# Mutating a minibinder against Loki profilin-2

The target is Loki profilin-2, from Lokiarchaeum sp.

Target sequence: MSEKIEGIIDDLLNVEENADAIAIIGKDGQIVTQTENWNVSNDLEIINELLNEKLALGEKGITSLSIQGIKYMIVENTEERKIGTNITGKGHVLICPIPIGGPGALIAYVNPRAGPRDLLFNVQEYAKKLINLI

Starting binder sequence: SEAVEELKVFLETMTNAFAGENTRMRNELTAVADAAVRNGGRDAERDLERFLEILRQHGIDPEQAKENFRETLDELIEAVRQ

In silico complex, binder last:
């Protein structure tokens, strides 16, 4: 089980060079795995709040999150994807709920030189591979 | 000034976050950002609306980002005006 998930993460990192770190959040809101260069464990509360909020049409919801001390302004927040950007150029986070609407997720750190929307296709495709494994 | 540079960095960061490798959108957003920096934020509401309209024209719904963008922009422009 965990070996298959690690293989999917490794494949994603190989095909998406602008994703520098990955964390997988399971259905129970706990970390399934995370890459060695990233630790989201101290930020799980805000991550779970973001994954589990239900927004009426036009509601903005949670407006920012911090991961390892870097603050990201939320710039997109839908059931299919959530995107945060650090306003001083320290990178982005792309959150792909698993399934759509959560409660699990694939979370990617996106390097500052890239636009996170360019990664959506690959990240969402690999998140689909995880749906029955988490 | 330092405040003007912070405004510039913010607008460049937002341009990159939304446009990425989409060169047409990047050029359009950069033009608005450059104009906003040149006017020192004196037309902040107009500049924000131009930025958001470009996002809409490229199929990006700006509603979630709108209030966050406005709050950050207002803070930076207040610093420029001091």
């Amino acid at each position: 089980m965990s070996e298959k998930i690690e293989g999917i993460i490794d494949d994603l990192l190989n095909v998406e060079e602008n994703a520098d770190a990955i964390a997988i959040i399971g259905k129970d809101g706990q970390i399934v795995t995370q890459t060695e260069n990233w630790n989201v464990s101290n930020d799980l509360e805000i991550i779970n709040e973001l994954l589990n909020e239900k927004l009426a049409l036009g509601e903005k919801g949670i407006t920012s999150l911090s991961i390892q001390g870097i603050k990201y302004m939320i710039v997109e927040n839908t059931e299919e994807r959530k995107i945060g950007t650090n306003i001083t150029g320290k990178g982005h986070v792309l959150i792909c709920p698993i399934p759509i609407g959560g409660p699990g997720a694939l979370i990617a750190y996106v390097n500052p030189r890239a636009g996170p929307r360019d990664l959506l296709f690959n990240v969402q495709e690999y998140a689909k591979k995880l749906i029955n494994l988490i | 000034s330092e405040a003007v540079e912070e405004l510039k960095v913010f607008l460049e960061t937002m341009t990159n976050a939304f446009a990425g490798e989409n060169t047409r959108m990047r050029n359009e957003l950069t033009a608005v950002a450059d104009a906003a920096v040149r006017n020192g934020g004196r037309d902040a509401e107009r500049d924000l609306e131009r930025f958001l309209e470009i996002l809409r024209q490229h199929g990006i719904d700006p509603e979630q980002a709108k209030e966050n963008f406005r709050e950050t922009l207002d803070e930076l422009i207040e610093a420029v005006r001091q």

Every structure and outcome here is a computed prediction, and none rests on a binding measurement.

## Trial 1: E21S

E21S leaves predicted binding about level with the starting design, which remains the parent. In a binder loop, Glu21 sits close to the like charge of target Asp118. Serine removes that pairing, keeps the hydrogen bond from its own backbone and adds one from its hydroxyl. Elsewhere, binder Glu67 gains a salt bridge to target Lys60, while binder Asn68 loses its bond to the backbone of target Thr63, so the changes may cancel.

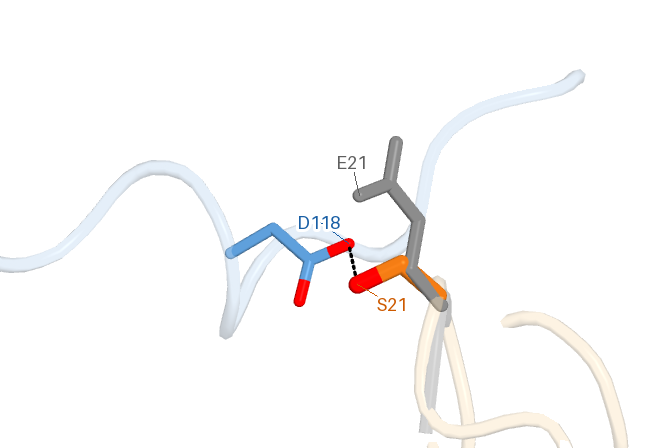
E21S beside target Asp118, with the old side chain in gray, the new one in orange and the target in blue. Dashes in these pictures mark polar contacts in a single prediction; the text counts only contacts that most of the models share.

## Trial 2: T13S

T13S is predicted to diminish binding and is dropped. On binder helix 1, Thr13 rests against target Ile87. Serine lacks threonine's methyl group and instead hydrogen-bonds to the backbone of target Asn86, while binder Met14 shifts from target Thr85 to Val75. The lost packing may outweigh the new contacts in this background.

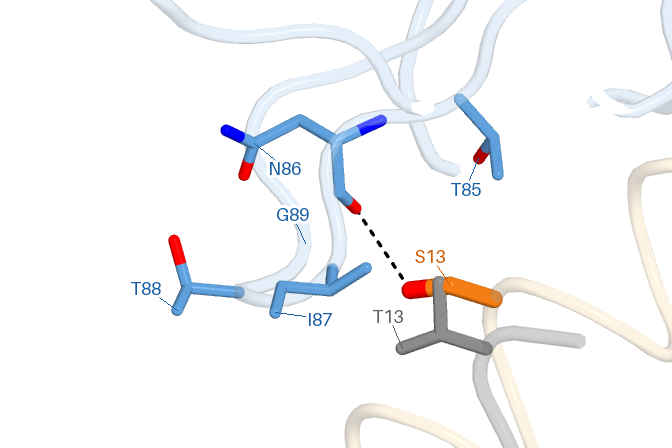
T13S with target residues Thr85 through Gly89.

## Trial 3: T13S, E21S, D43N

Together, T13S, E21S and D43N rank higher, and this design becomes the parent. Binder Ser13 trades packing against target Ile87 for hydrogen bonds to the backbone of target Asn86 and Gly89. Binder Ser21 again offers target Asp118 a hydroxyl in place of a like charge. Binder position 43, in a loop, has no lasting target contact before or after. Neither serine helps alone and D43N is not tested separately, so the contacts do not settle why the combination is favored.

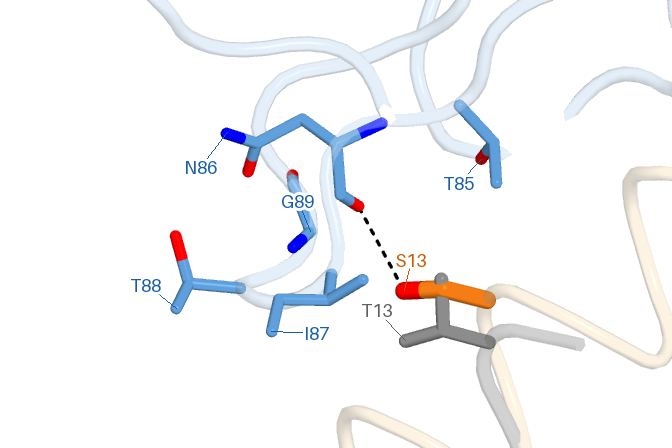
T13S in the combined design, with target Asn86, Ile87 and Gly89.

## Trial 4: V9T

V9T makes little predicted difference, and the parent stays. Valine and threonine have similar branched shapes, and either lies against target Thr88 from binder helix 1, which may explain the tolerance. Binder Gln64 also moves its hydrogen bond from the backbone of target Asn77 to that of Lys60, and binder Asn68 loses its bond to target Thr63.

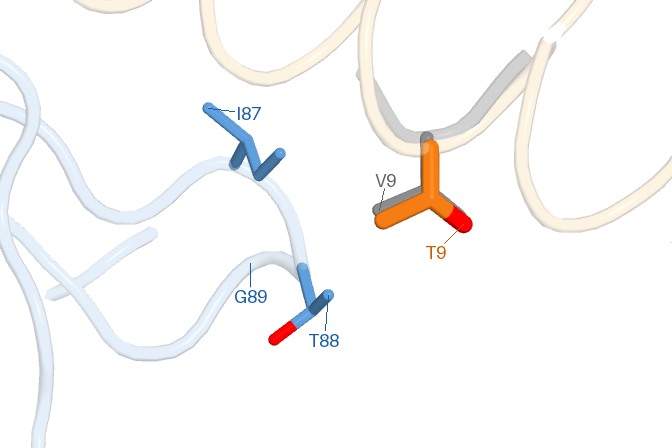
V9T with target Ile87, Thr88 and Gly89.

## Trial 5: I60E

I60E brings a predicted loss and is not kept. Ile60, in a binder loop, leans on target Arg117, and glutamate turns that contact into a salt bridge. Meanwhile binder Met14 leaves target Met73, and binder Gln64 leaves target Asn77 for Lys60. Charged groups must shed water to pair, so the bridge may not repay the packing given up.

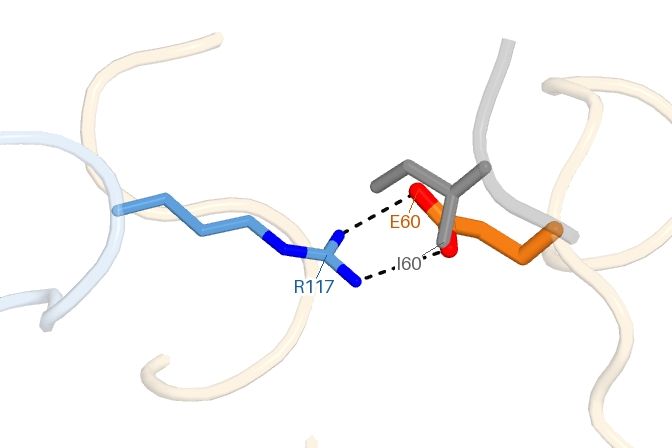
I60E with target Arg117.

## Trial 6: F18E

With F18E, predicted binding is essentially unchanged, so the parent keeps phenylalanine. On binder helix 1, Phe18 covers target Val75. Glutamate instead reaches target Arg117, through a salt bridge and a hydrogen bond from its own backbone. Here the exchange of nonpolar for polar contact appears roughly even.

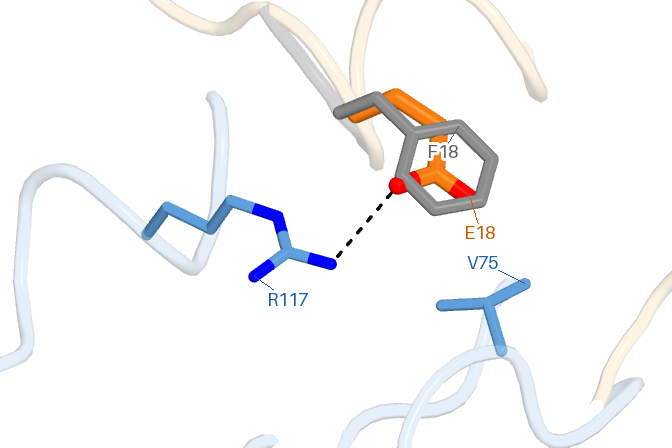
F18E with target Val75 and Arg117.

## Trial 7: V9T, Q64H, E67D

The combination of V9T, Q64H and E67D ranks alongside the parent and is set aside. Binder Thr9 still meets target Thr88. On binder helix 4, His64 preserves glutamine's packing and backbone hydrogen bond with target Asn77 and also touches target Lys60. Binder Asp67 forms a salt bridge with that lysine, which Glu67 only grazes. Once more, an added charge pair comes without a predicted gain.

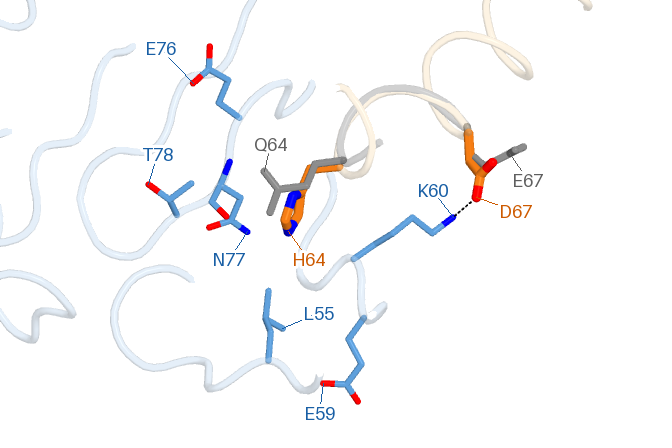
Q64H and E67D with target residues including Lys60 and Asn77.

## Trial 8: V9T, M14F, Q64H

With V9T, M14F and Q64H, predicted binding is far weaker, and the parent stands. On binder helix 1, Met14 contacts target Met73, whereas Phe14 spreads over target Met73, Val75 and Thr85. Binder Thr9 stays on target Thr88, and binder His64 bonds to the backbone of target Lys60 in place of Asn77. Because V9T and Q64H are tolerated in trial 7, M14F is the likeliest cause, though it is not isolated. A rigid ring may fit less well than flexible methionine even while touching more of the target.

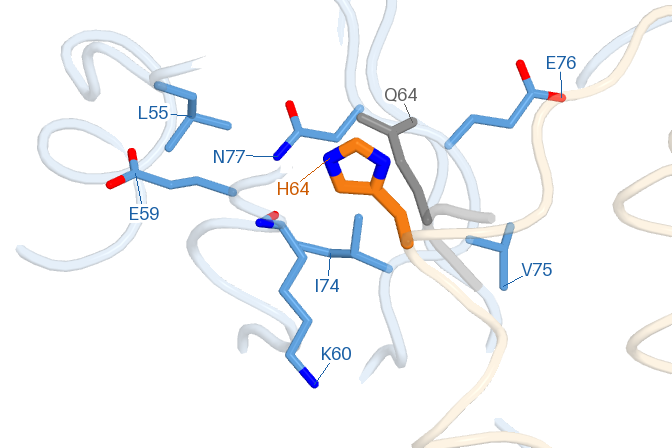
Q64H with target Lys60, Val75, Asn77 and their neighbors.

## Trial 9: T15I, N16A, Q64H

T15I, N16A and Q64H are jointly predicted to boost binding, and all three enter the parent. On binder helix 1, position 15 makes no persistent target contact as either residue. Binder Ala16 gives up asparagine's hydrogen bond to the backbone of target Pro112 and only brushes target His92, Ala114, Gly115 and Pro116. Binder His64 lies against target Lys60 and Asn77, without glutamine's hydrogen bond. Alanine favors helices more than asparagine does, so a steadier helix 1 is one possible explanation, but no single mutation can take the credit.

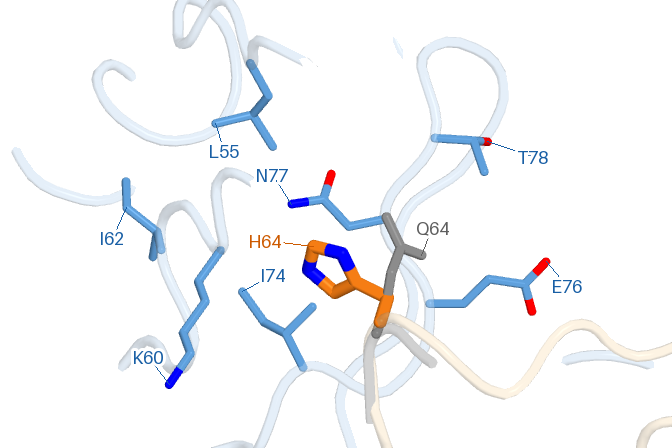
Q64H with target residues including Lys60, Ile74 and Asn77.

## Trial 10: S13T, R24E, H64Q

S13T, R24E and H64Q give a large predicted loss and are discarded. Binder Thr13 presses on target Thr85 and lacks serine's bond to the backbone of target Asn86. Binder Gln64 recovers its bond to the backbone of target Asn77 but leaves target Lys60. R24E reverses a charge on binder helix 2, where neither residue holds a target contact. The missing serine bond may matter, but its effect cannot be separated from the other changes.

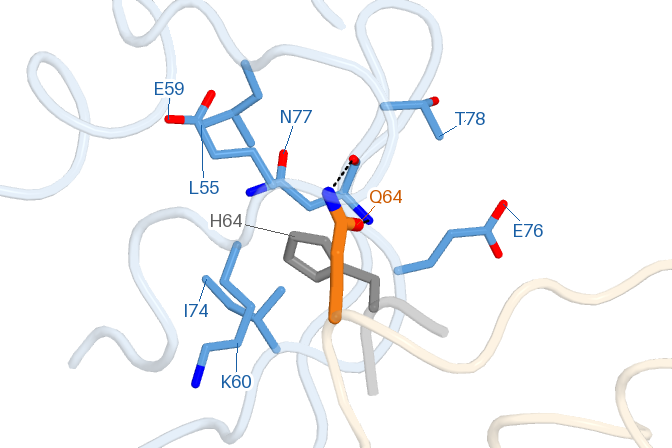
H64Q with target Lys60, Glu76 and Asn77.

## Trial 11: H64V

H64V ranks slightly higher and is carried forward as the parent. Binder His64 touches target Lys60 and Asn77, while valine settles against target Ile74, Val75 and Asn77. A compact nonpolar side chain plausibly suits this partly hydrophobic strand. The predicted gain may be limited because binder Met14 loses contact with target Val75, and binder Thr72 with target Met73.

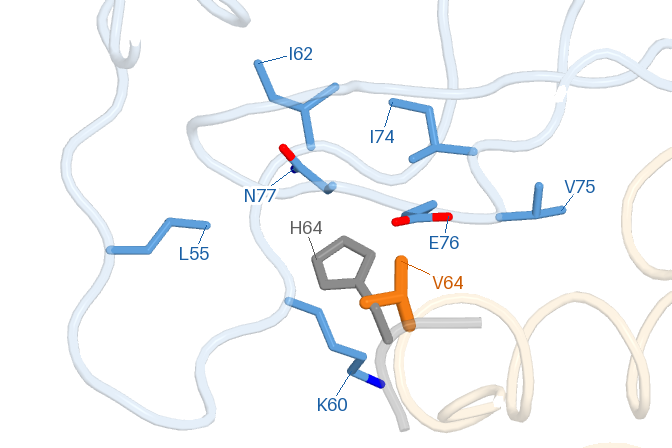
H64V with target Lys60, Ile74, Val75 and Asn77.

## Trial 12: A17I, A65F, E75K

A17I, A65F and E75K rank far lower, leaving the parent in place. In the parent, Ala17 on helix 1 sits against target Thr85, Ala65 on helix 4 sits against target Val75, and Glu75 on helix 4 has no stable target contact. The mutant cannot be placed reliably on the target, so its contacts are unknown. Enlarging closely packed alanines may hold the surfaces apart, although the charge reversal could also contribute.

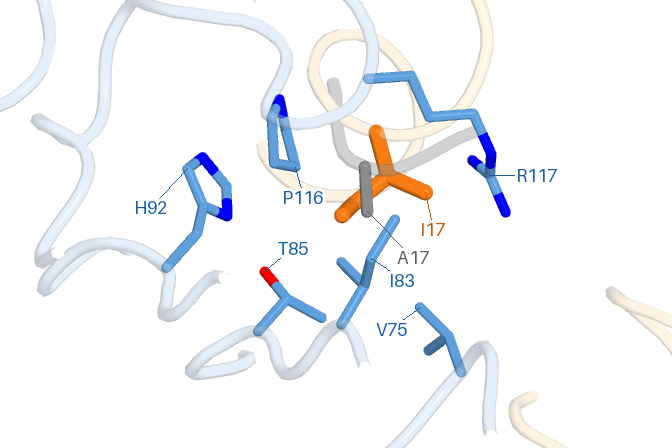
A17I with target residues including Val75, Thr85 and His92.

## Trial 13: N68Q

N68Q is predicted to be about neutral and is not adopted. On binder helix 4, both amides hydrogen-bond to the backbone of target Thr63 and touch target Met73. The longer glutamine also rests against Thr63, so the site seems to accept either length.

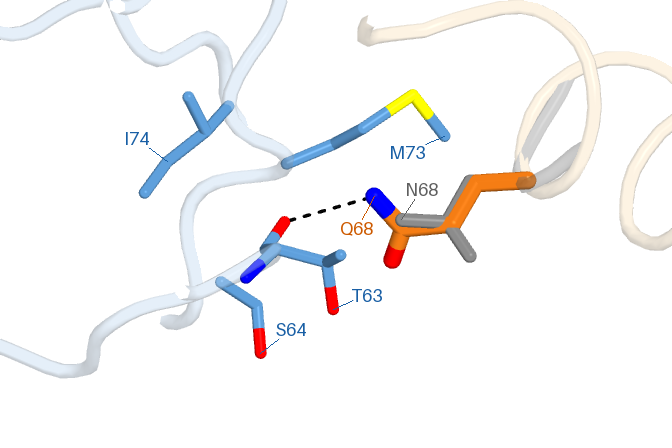
N68Q with target Thr63, Ser64, Met73 and Ile74.

## Trial 14: S13T, A17I, V64Q

S13T, A17I and V64Q are predicted to diminish binding sharply, and none is retained. The mutations affect binder Ser13, bonded to target Asn86, binder Ala17, set against target Thr85, and binder Val64, lying along the target strand around Val75. No dependable arrangement emerges to show what replaces these contacts. Trial 12 shares both A17I and this behavior, which suggests, without proving, that binder position 17 has little room.

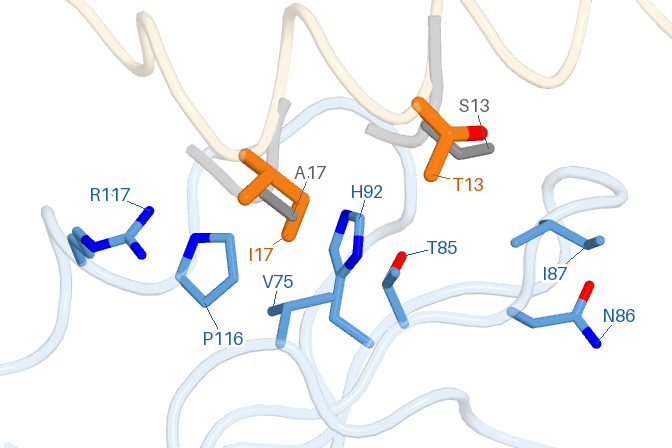
A17I and S13T with target Thr85, Asn86, Ile87 and nearby residues.

## Trial 15: F10M, A16Y, A65M

F10M, A16Y and A65M make predicted binding weaker, so the parent is unchanged. Binder Met10 and Met65 keep their predecessors' contacts with target Ile87 and Val75, respectively. Binder Tyr16 lies against target Arg113 and Ala114, where alanine only skims the surface. Despite some added contacts elsewhere, binder Met14 and Asn68 both leave target Met73, and Asn68 loses its bond to target Thr63. Extra bulk may shift the binder away from that patch, but the responsible mutation is unresolved.

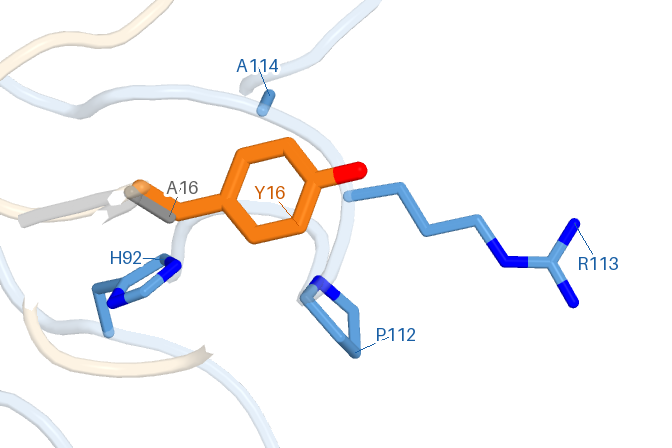
A16Y with target His92, Pro112, Arg113 and Ala114.

## The resulting design

The best design is the parent from trial 11, which differs from the start by T13S, T15I, N16A, E21S, D43N and Q64V. It ranks far higher than the starting design, and its interface is predicted with confidence.

Final binder sequence: SEAVEELKVFLESMIAAFAGSNTRMRNELTAVADAAVRNGGRNAERDLERFLEILRQHGIDPEVAKENFRETLDELIEAVRQ

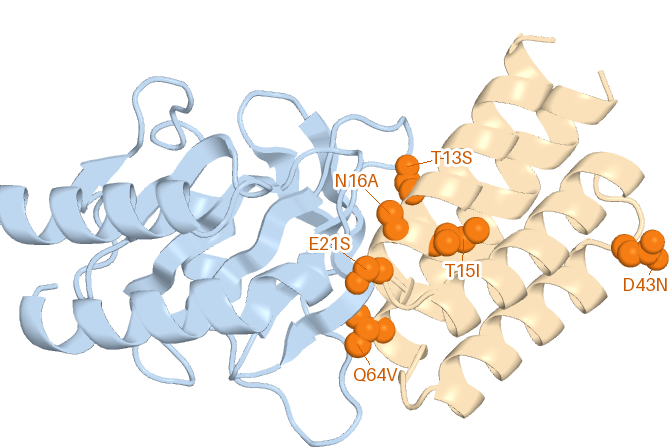
The final complex, with the target in pale blue, the binder in pale orange and the side chains that differ from the start as orange spheres.

## What this target wants from a binder

The predictions favor a mostly nonpolar face built from helices 1 and 4. On helix 1, binder Val9, Phe10, Met14, Ala17 and Phe18 meet target Thr88, Ile87, Met73, Thr85 and Val75, respectively. On helix 4, binder Val64 and Ala65 cover the target strand around Val75, with valine slightly preferred to histidine at 64. At binder loop position 60, isoleucine against target Arg117 is preferred to glutamate.

Around that face, the favored design uses neutral hydrogen-bonding side chains. Binder Ser13 reaches the backbone of target Asn86, binder Ser21 pairs with target Asp118, and an amide at binder position 68 reaches the backbone of target Thr63. The serines accompany a predicted gain only when combined with each other and D43N. Binder Ile15 and Ala16 likewise arrive as part of a group.

The predictions argue for caution with bulk at binder positions 14, 16, 17 and 65, especially Phe14 and Ile17, although all of that evidence comes from combined mutations. They also give no reason to add salt bridges for their own sake. Binder Glu67 pairs with target Lys60 in the final model, but designs that introduce a bridging acid at binder position 18, 60 or 67 rank the same or lower.